# Reading a minibinder's interface with a Medicago kinase

Our target was a putative non-specific serine/threonine protein kinase from Medicago truncatula, possibly just one domain of it: MFFTIFHTDFFLIDFISYKLLAFPRHMYLIKQNKSSMGWLFLCLVLLLFNFPYFSSSSFNFSCHHDESSALLQFKSSFTMHTYYDGCGEPLLKTTTWKNETDCCSWPGVTCDTVYGRVVGLNLGCDGLQGIFHPNNTLFHLVHLQTLNLSYNDFSYSHFHSKFGRFLSLAHLDMSYSYFEGEIPIQISHLSKLQSLHLSQNYELVWKETTLNRLMQNATNI

We started from this 64-residue minibinder: MKDEDWKPFNFSSDERLPGDFDFHKGEDGSPVANFEYKKDGVEYELIIFYDKDGELVKRYREIK

Co-folded model of the target and the binder:
Amino acid sequence: MFFTIFHTDFFLIDFISYKLLAFPRHMYLIKQNKSSMGWLFLCLVLLLFNFPYFSSSSFNFSCHHDESSALLQFKSSFTMHTYYDGCGEPLLKTTTWKNETDCCSWPGVTCDTVYGRVVGLNLGCDGLQGIFHPNNTLFHLVHLQTLNLSYNDFSYSHFHSKFGRFLSLAHLDMSYSYFEGEIPIQISHLSKLQSLHLSQNYELVWKETTLNRLMQNATNI
Amino acid sequence: MKDEDWKPFNFSSDERLPGDFDFHKGEDGSPVANFEYKKDGVEYELIIFYDKDGELVKRYREIK
């Protein structure tokens, strides 16, 4: 009776070296307590087949130190603003970021599931205030795919050519953020760009050549 | 596009467009850009897209 089940599922046992022995239904119906020493084999099999540590499938990638340092330095270049017209009360995600914690767990930060690189930053309506300088450490996060800086007070900040460093960027939202100046031609180099939102930055201006290049480069599939 | 209200847009008198801007790629991967802008007290909408023949087209209209 017990051996019948065992012989049927030998293929699953061959996956033990696969390491997770997450193996299914070799649950022996332990009808009994017995702590008998002749049952060591049964206990080992139950342990192998019922895997608490297989359920430890939490995505435990440590944030890379260079990227966590860049994020903390980025946050420190701004002050926190408790008022913002258009988004209500700020979310204040950056105020929760602490040194020596995993940046992939920080609110507003998304890391990839393979290498633990920062691929998403969602800081819309976060209460950030100050000038976005060209030496900002945000530009070190070259793996970004999604960047949302909308509804923050970046008054007197230019839309810097260094945004062109985000070669993987698919989504950029800088709307309602008081950016000014001419849109840099380097934005047209972002060949993976799927969306760009610049609404309500009334001091931004487009040249036709930059706009045409963006549209031309967006047709490569 | 219904072209009864839409007019050809040219940069000739204004090389710069301030105001609201959105760009996205549709499900077919074709890019579309939209502007909302104000000129001489009148609000306009501008759309930029590729037509069926693969030509880049710029069309504008007054927003009511």

The site lay near the end of the target sequence. It included short strands at S195 to H197 and V205 to K207, the loop between them, and a helical surface bearing L211, L214, M215 and A218. The binder met it mostly with its own strands.

Every structure here, and every gain, loss or tie, was computed rather than measured. Each candidate was built on the best design so far, the current lead, and compared with it.

## The second strand and the loop beyond it

We began with F23Y. The binder's F23 lay against target residues L193 to L196, L214, M215 and A218, and shared a backbone hydrogen bond with L196. With tyrosine, the model judged binding less likely. All those contacts survived, so they leave the loss unexplained, though a hydroxyl may be costly to bury in such a greasy pocket.

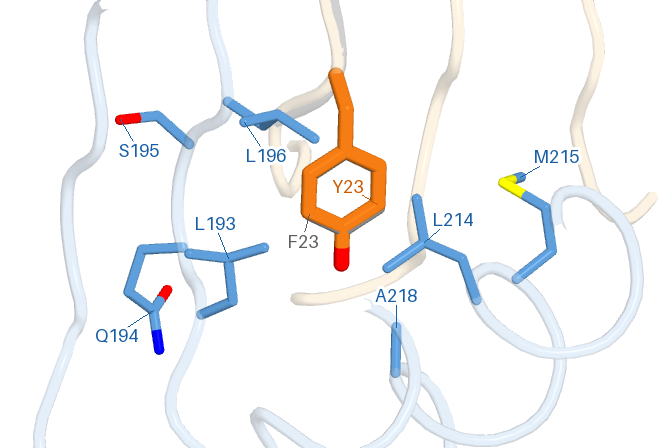
F23Y among target residues L193 to L196, L214, M215 and A218, with the old side chain gray, the new one orange and the target's residues blue. Each close-up shows one of several predicted models, with close polar atoms joined by dashes; a bond that most other predictions lack is treated as absent in the text.

Two positions along came K25S. The binder's lysine rested on the target's Q194 and A218 and hydrogen-bonded to the backbone of each. This candidate was less likely to bind, by the model. Serine only grazed Q194, and both bonds were gone. It was probably too short to span the gap to A218.

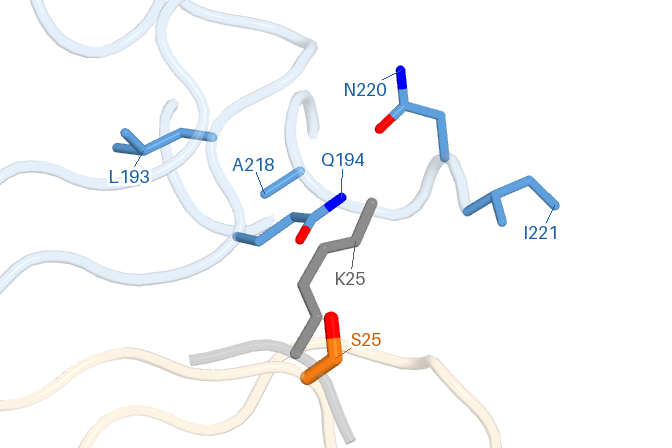
K25S near the target's L193, Q194, A218, N220 and I221.

Now consider D28V, in a binder loop where the aspartate had no lasting contact with the target. The predicted chance of binding fell sharply. Valine made no lasting contact either, but the binder's F21 lost its packing against the target's L196 and L198, amid other shifts. Aspartate often suits tight turns, whereas branched valine does not, so the damage may have begun in the binder's own fold.

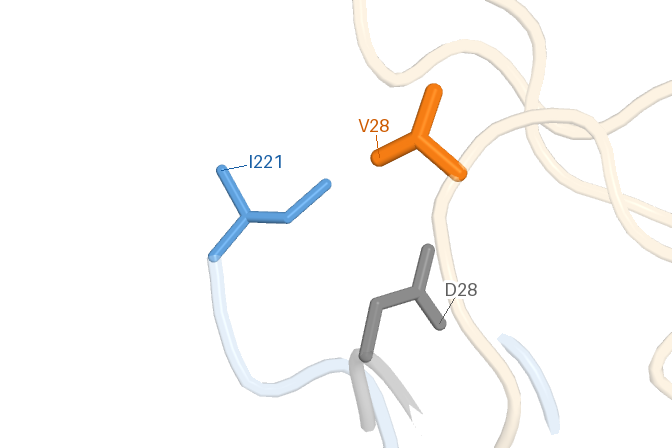
D28V near the target's I221, with the old binder superimposed on the new pose.

## The helical face and its border

F35A shortened a binder side chain that leaned on the target's W206 and L211. By the model, binding was about as likely as before, and the lead stayed as it was. Alanine reached neither residue, and the binder's F11 and F21 lost some packing. New hydrogen bonds, from binder G19 to target W206 and from binder D22 to the backbone of target L198, may have compensated.

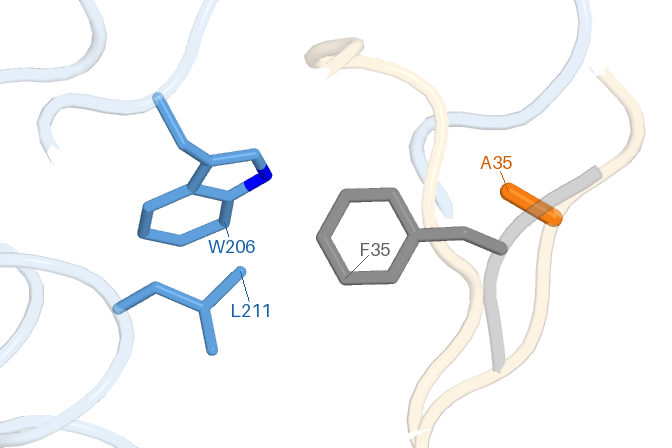
F35A beside the target's W206 and L211.

What about L56H? The binder's leucine sat against M215 on the target helix. This candidate came out far less likely to bind, and the model could not place it with confidence, so there were no reliable new contacts to read. Plausibly, a rigid, polar ring was a poor substitute for leucine beside methionine.

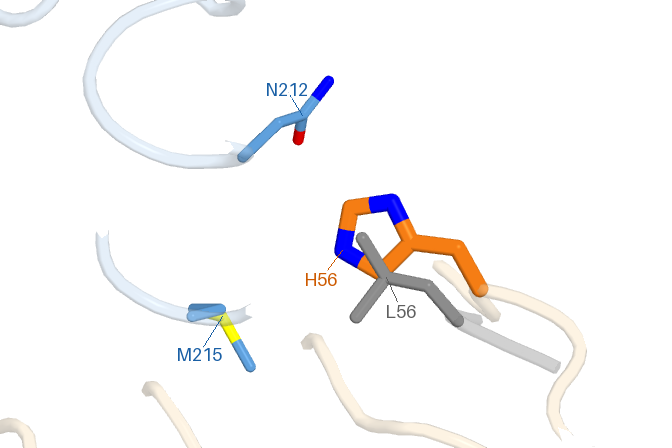
L56H beside the target's N212 and M215.

E15D took one carbon out of a binder loop residue that only brushed the target's W206 and E208. The predicted likelihood of binding hardly moved, and the change was not kept. Aspartate held no persistent contact. With the charge preserved and so little contact to begin with, there was presumably little to lose.

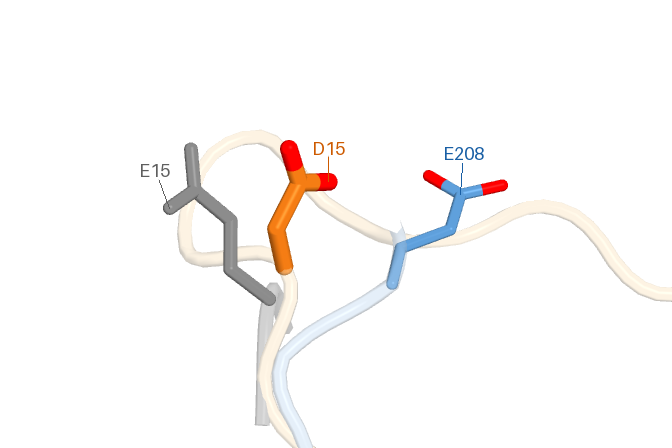
E15D near the target's E208.

K58D reversed a charge. The binder's K58 formed a salt bridge with the target's E208 and a hydrogen bond with N212. Binding became much less likely in the model, which found no convincing arrangement for the complex. A short, negative side chain would be expected to forfeit the salt bridge and might repel E208 as well.

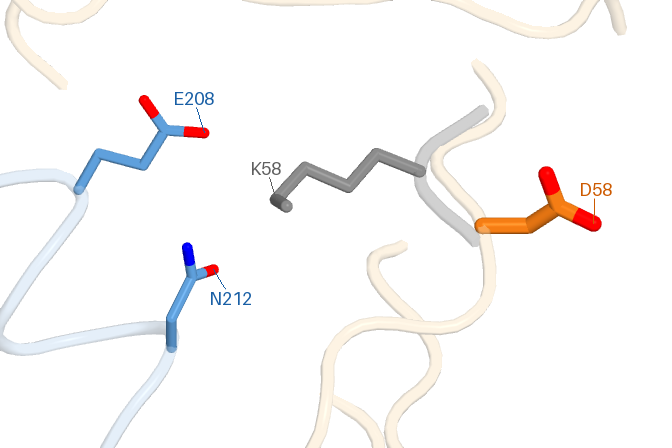
K58D by the target's E208 and N212, with the variant superimposed on the earlier design's pose.

## The pocket and its surrounding strands

We returned to the binder's F23 with F23W. Recall that phenylalanine nestled between the target's L193 to L196 stretch and its helix. The model rated the tryptophan candidate less likely to bind. The larger ring reached the target's I221 but left S195, L196 and M215, and the backbone bond moved from L196 to Q194. That suggests a ring too big to sit in the same place. Neither enlargement had matched phenylalanine.

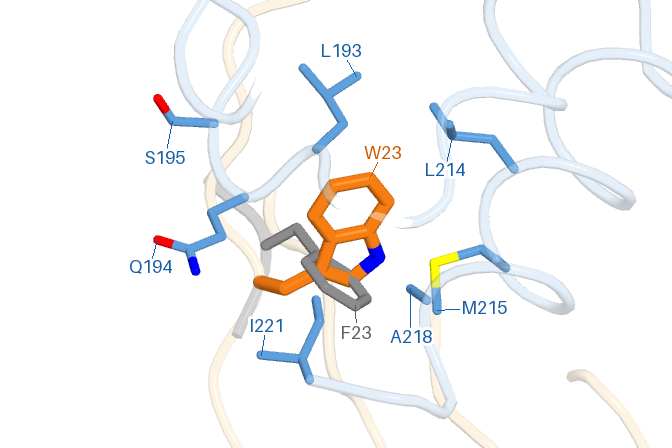
F23W among the target's L193, Q194, S195, L214, M215, A218 and I221, with the old binder superimposed on the new pose.

On the binder's first strand came L17V. Leucine's link to the target was a backbone hydrogen bond with W206. Valine lowered the computed chance of binding. The bond remained and nothing else shifted, so the contacts offer no explanation. Perhaps leucine's particular shape helped support this strand within the binder.

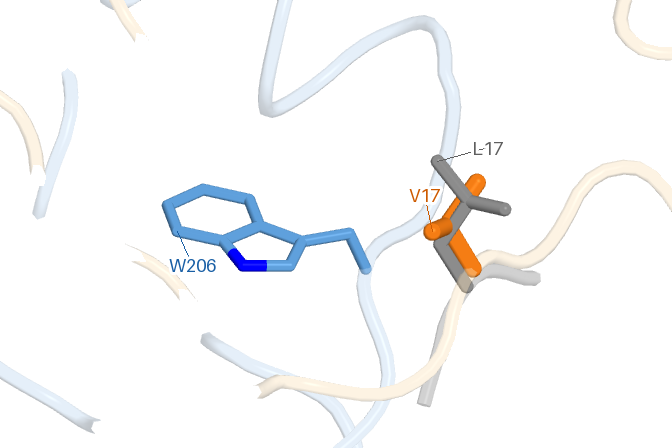
L17V opposite the target's W206.

P31E replaced a binder proline that was tucked against the target's M215, A218 and T219. By the model, this candidate was far less likely to bind, and no trustworthy pose emerged. Glutamate would bring a charge to a largely nonpolar patch and remove proline's restraint on the backbone. Either could have contributed.

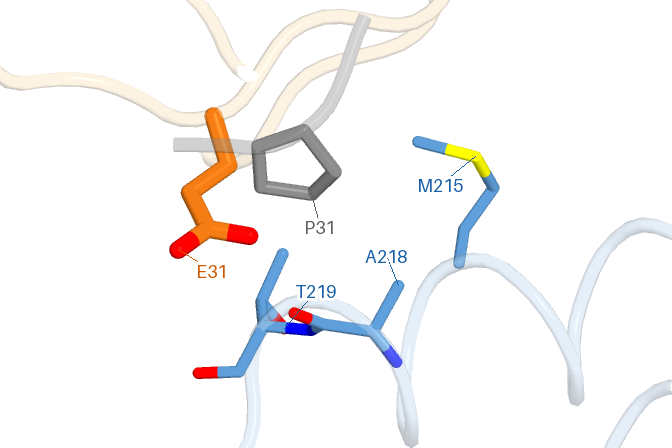
P31E facing the target's M215, A218 and T219.

Then came D20S, on the binder's second strand, where aspartate hydrogen-bonded to the backbone of the target's Q200. This candidate was predicted to be more likely to bind, and it became the current lead. Serine kept that bond. Farther away, binder Y50 gained a bond to the backbone of target Q216 and binder L56 touched N212, while binder R16 left W206. The distant gains had also accompanied F23W, so they are a weak explanation. More plausibly, serine supplied the same local bond without the cost of stripping water from a charge.

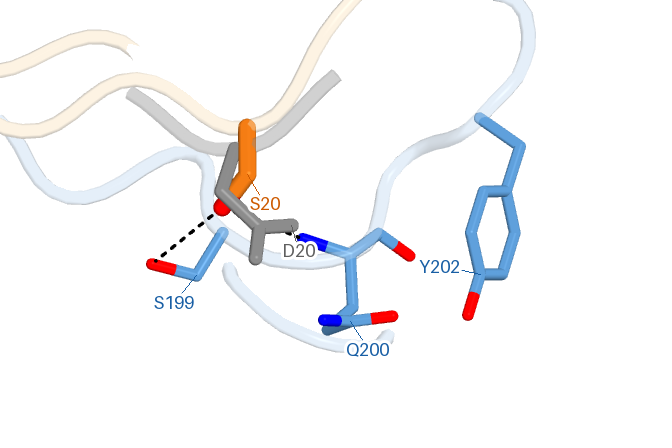
D20S beside the target's S199, Q200 and Y202.

With S20 in place, F23Y came up again. The binder's phenylalanine still occupied its pocket, bordered by the target's L193, L196, L214 and M215. Once more, the model found tyrosine less likely to bind. The pocket contacts held, although the recent Y50 and L56 contacts vanished and the binder's K25 stopped packing on Q194. Seeing this in two backgrounds strengthened the inference that the hydroxyl was unwelcome.

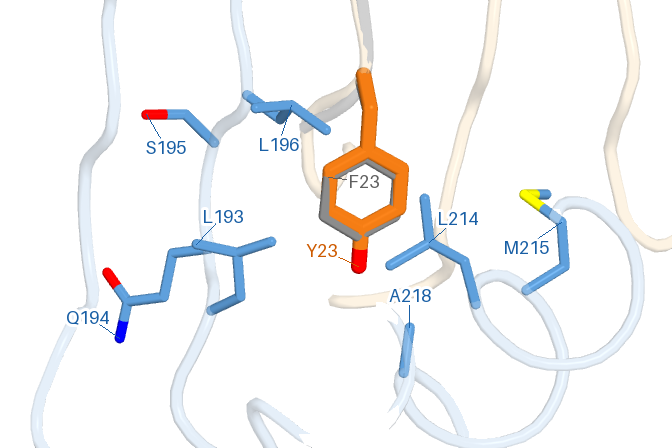
F23Y in the design carrying S20, among the target's L193 to L196, L214, M215 and A218.

## Around the target's 202 to 211 stretch

F11L altered a binder loop residue whose ring covered the target's E208 and L211. The modelled chance of binding went down. Leucine still touched E208 but no longer L211, and the same Y50 and L56 contacts disappeared. The longer, flatter ring was probably needed to reach the hydrophobic part of the helix.

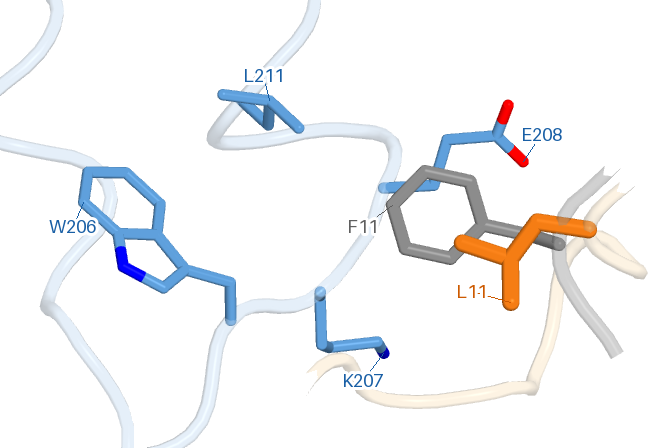
F11L near the target's W206, K207, E208 and L211.

L17W put a much larger side chain on the binder residue whose backbone paired with the target's W206. This one was less likely to bind than the lead, by the model. The backbone bond persisted, and tryptophan found no additional partner on the target. Leucine had now outperformed both a smaller and a larger residue, hinting at a fit within the binder that the interface contacts could not reveal.

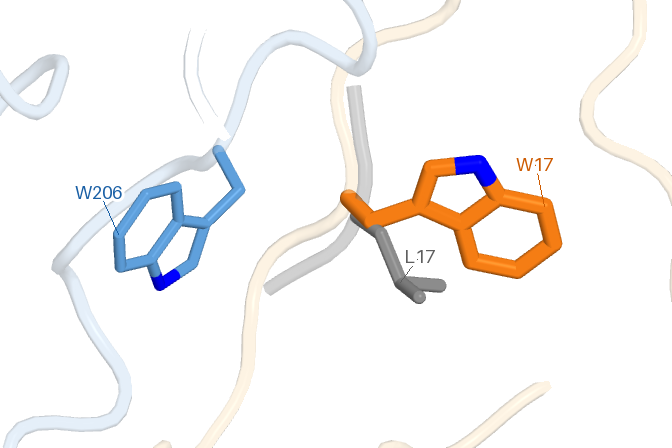
L17W opposite the target's W206.

Next door was P18K. The binder's proline touched just V205 on the target. With lysine, the model made binding more likely, and this candidate took over as the current lead. Lysine kept V205, lay along Y202 and E203, and formed a salt bridge with E203. Binder G19 also gained a backbone bond with target L204, and binder H24 met S195, though F23 lost Q194 and A33 lost M215. The likely benefit was a long, positive side chain reaching an acidic partner, perhaps helped by a more flexible backbone.

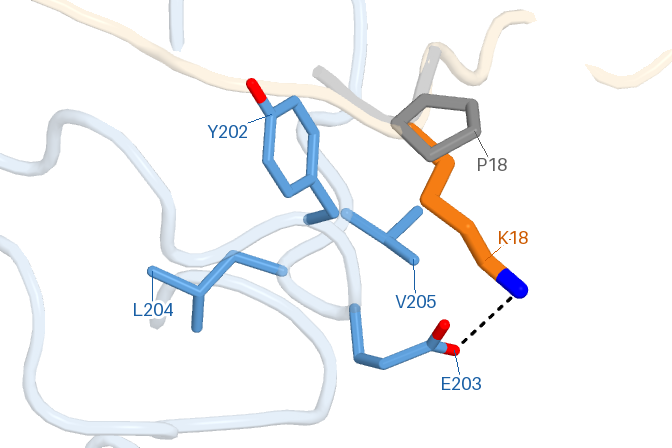
P18K alongside the target's Y202, E203, L204 and V205.

## The strand edge at S195

H24Y was made on the lead carrying K18 and S20, in which the binder's histidine rested on the target's S195. The model saw essentially no difference in the chance of binding, so histidine stayed. Tyrosine only skimmed Q194 and S195, while the binder's F23 regained Q194. This position seemed peripheral enough to accept either ring.

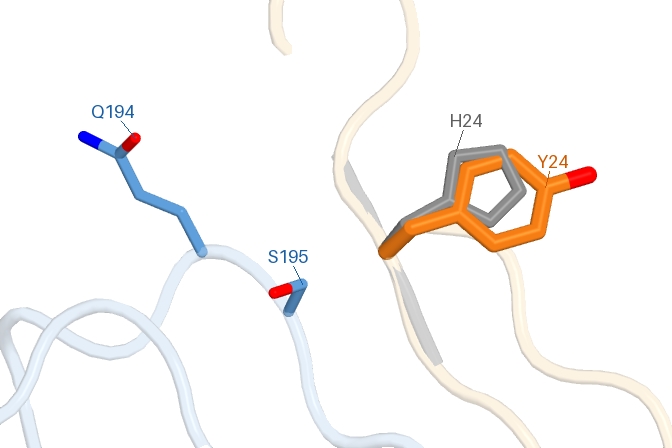
H24Y near the target's Q194 and S195.

## The interface as a whole

The best design carried two changes, D20S and P18K, and by the model it was far more likely to bind than the starting design: MKDEDWKPFNFSSDERLKGSFDFHKGEDGSPVANFEYKKDGVEYELIIFYDKDGELVKRYREIK

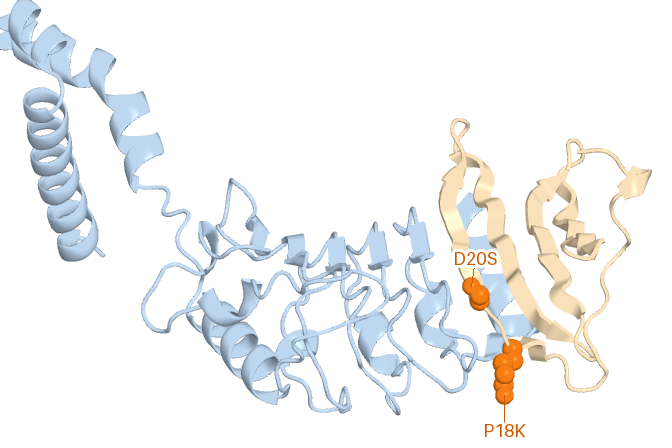
The final complex, with the target pale blue, the binder pale orange and the changed side chains, K18 and S20, as orange spheres.

So what did this target want? In the confidently predicted final interface, binder residues 17, 19, 21, 23 and 25 made backbone hydrogen bonds along the target. F21 and F23 formed the hydrophobic center, covering target residues including L196, L214 and M215. The predictions favored phenylalanine at 23 over tyrosine or tryptophan, while F21 was never varied. They also favored the binder's nonpolar F11, P31 and L56 against the helix, although F35 could shrink with little effect.

Around that center, the predictions favored lysine at binder position 18 for the target's E203, at 58 for E208 and N212, and at 25 to reach A218. A small, neutral hydrogen-bonding residue suited position 20, and positions 15 and 24 tolerated the changes tried.

They argued against polar or charged groups on the M215 patch, an acid at 58 facing E208, and extra bulk in the F23 pocket. They also favored keeping the binder's L17 and D28, a reminder that a side chain can matter without visibly gripping the target.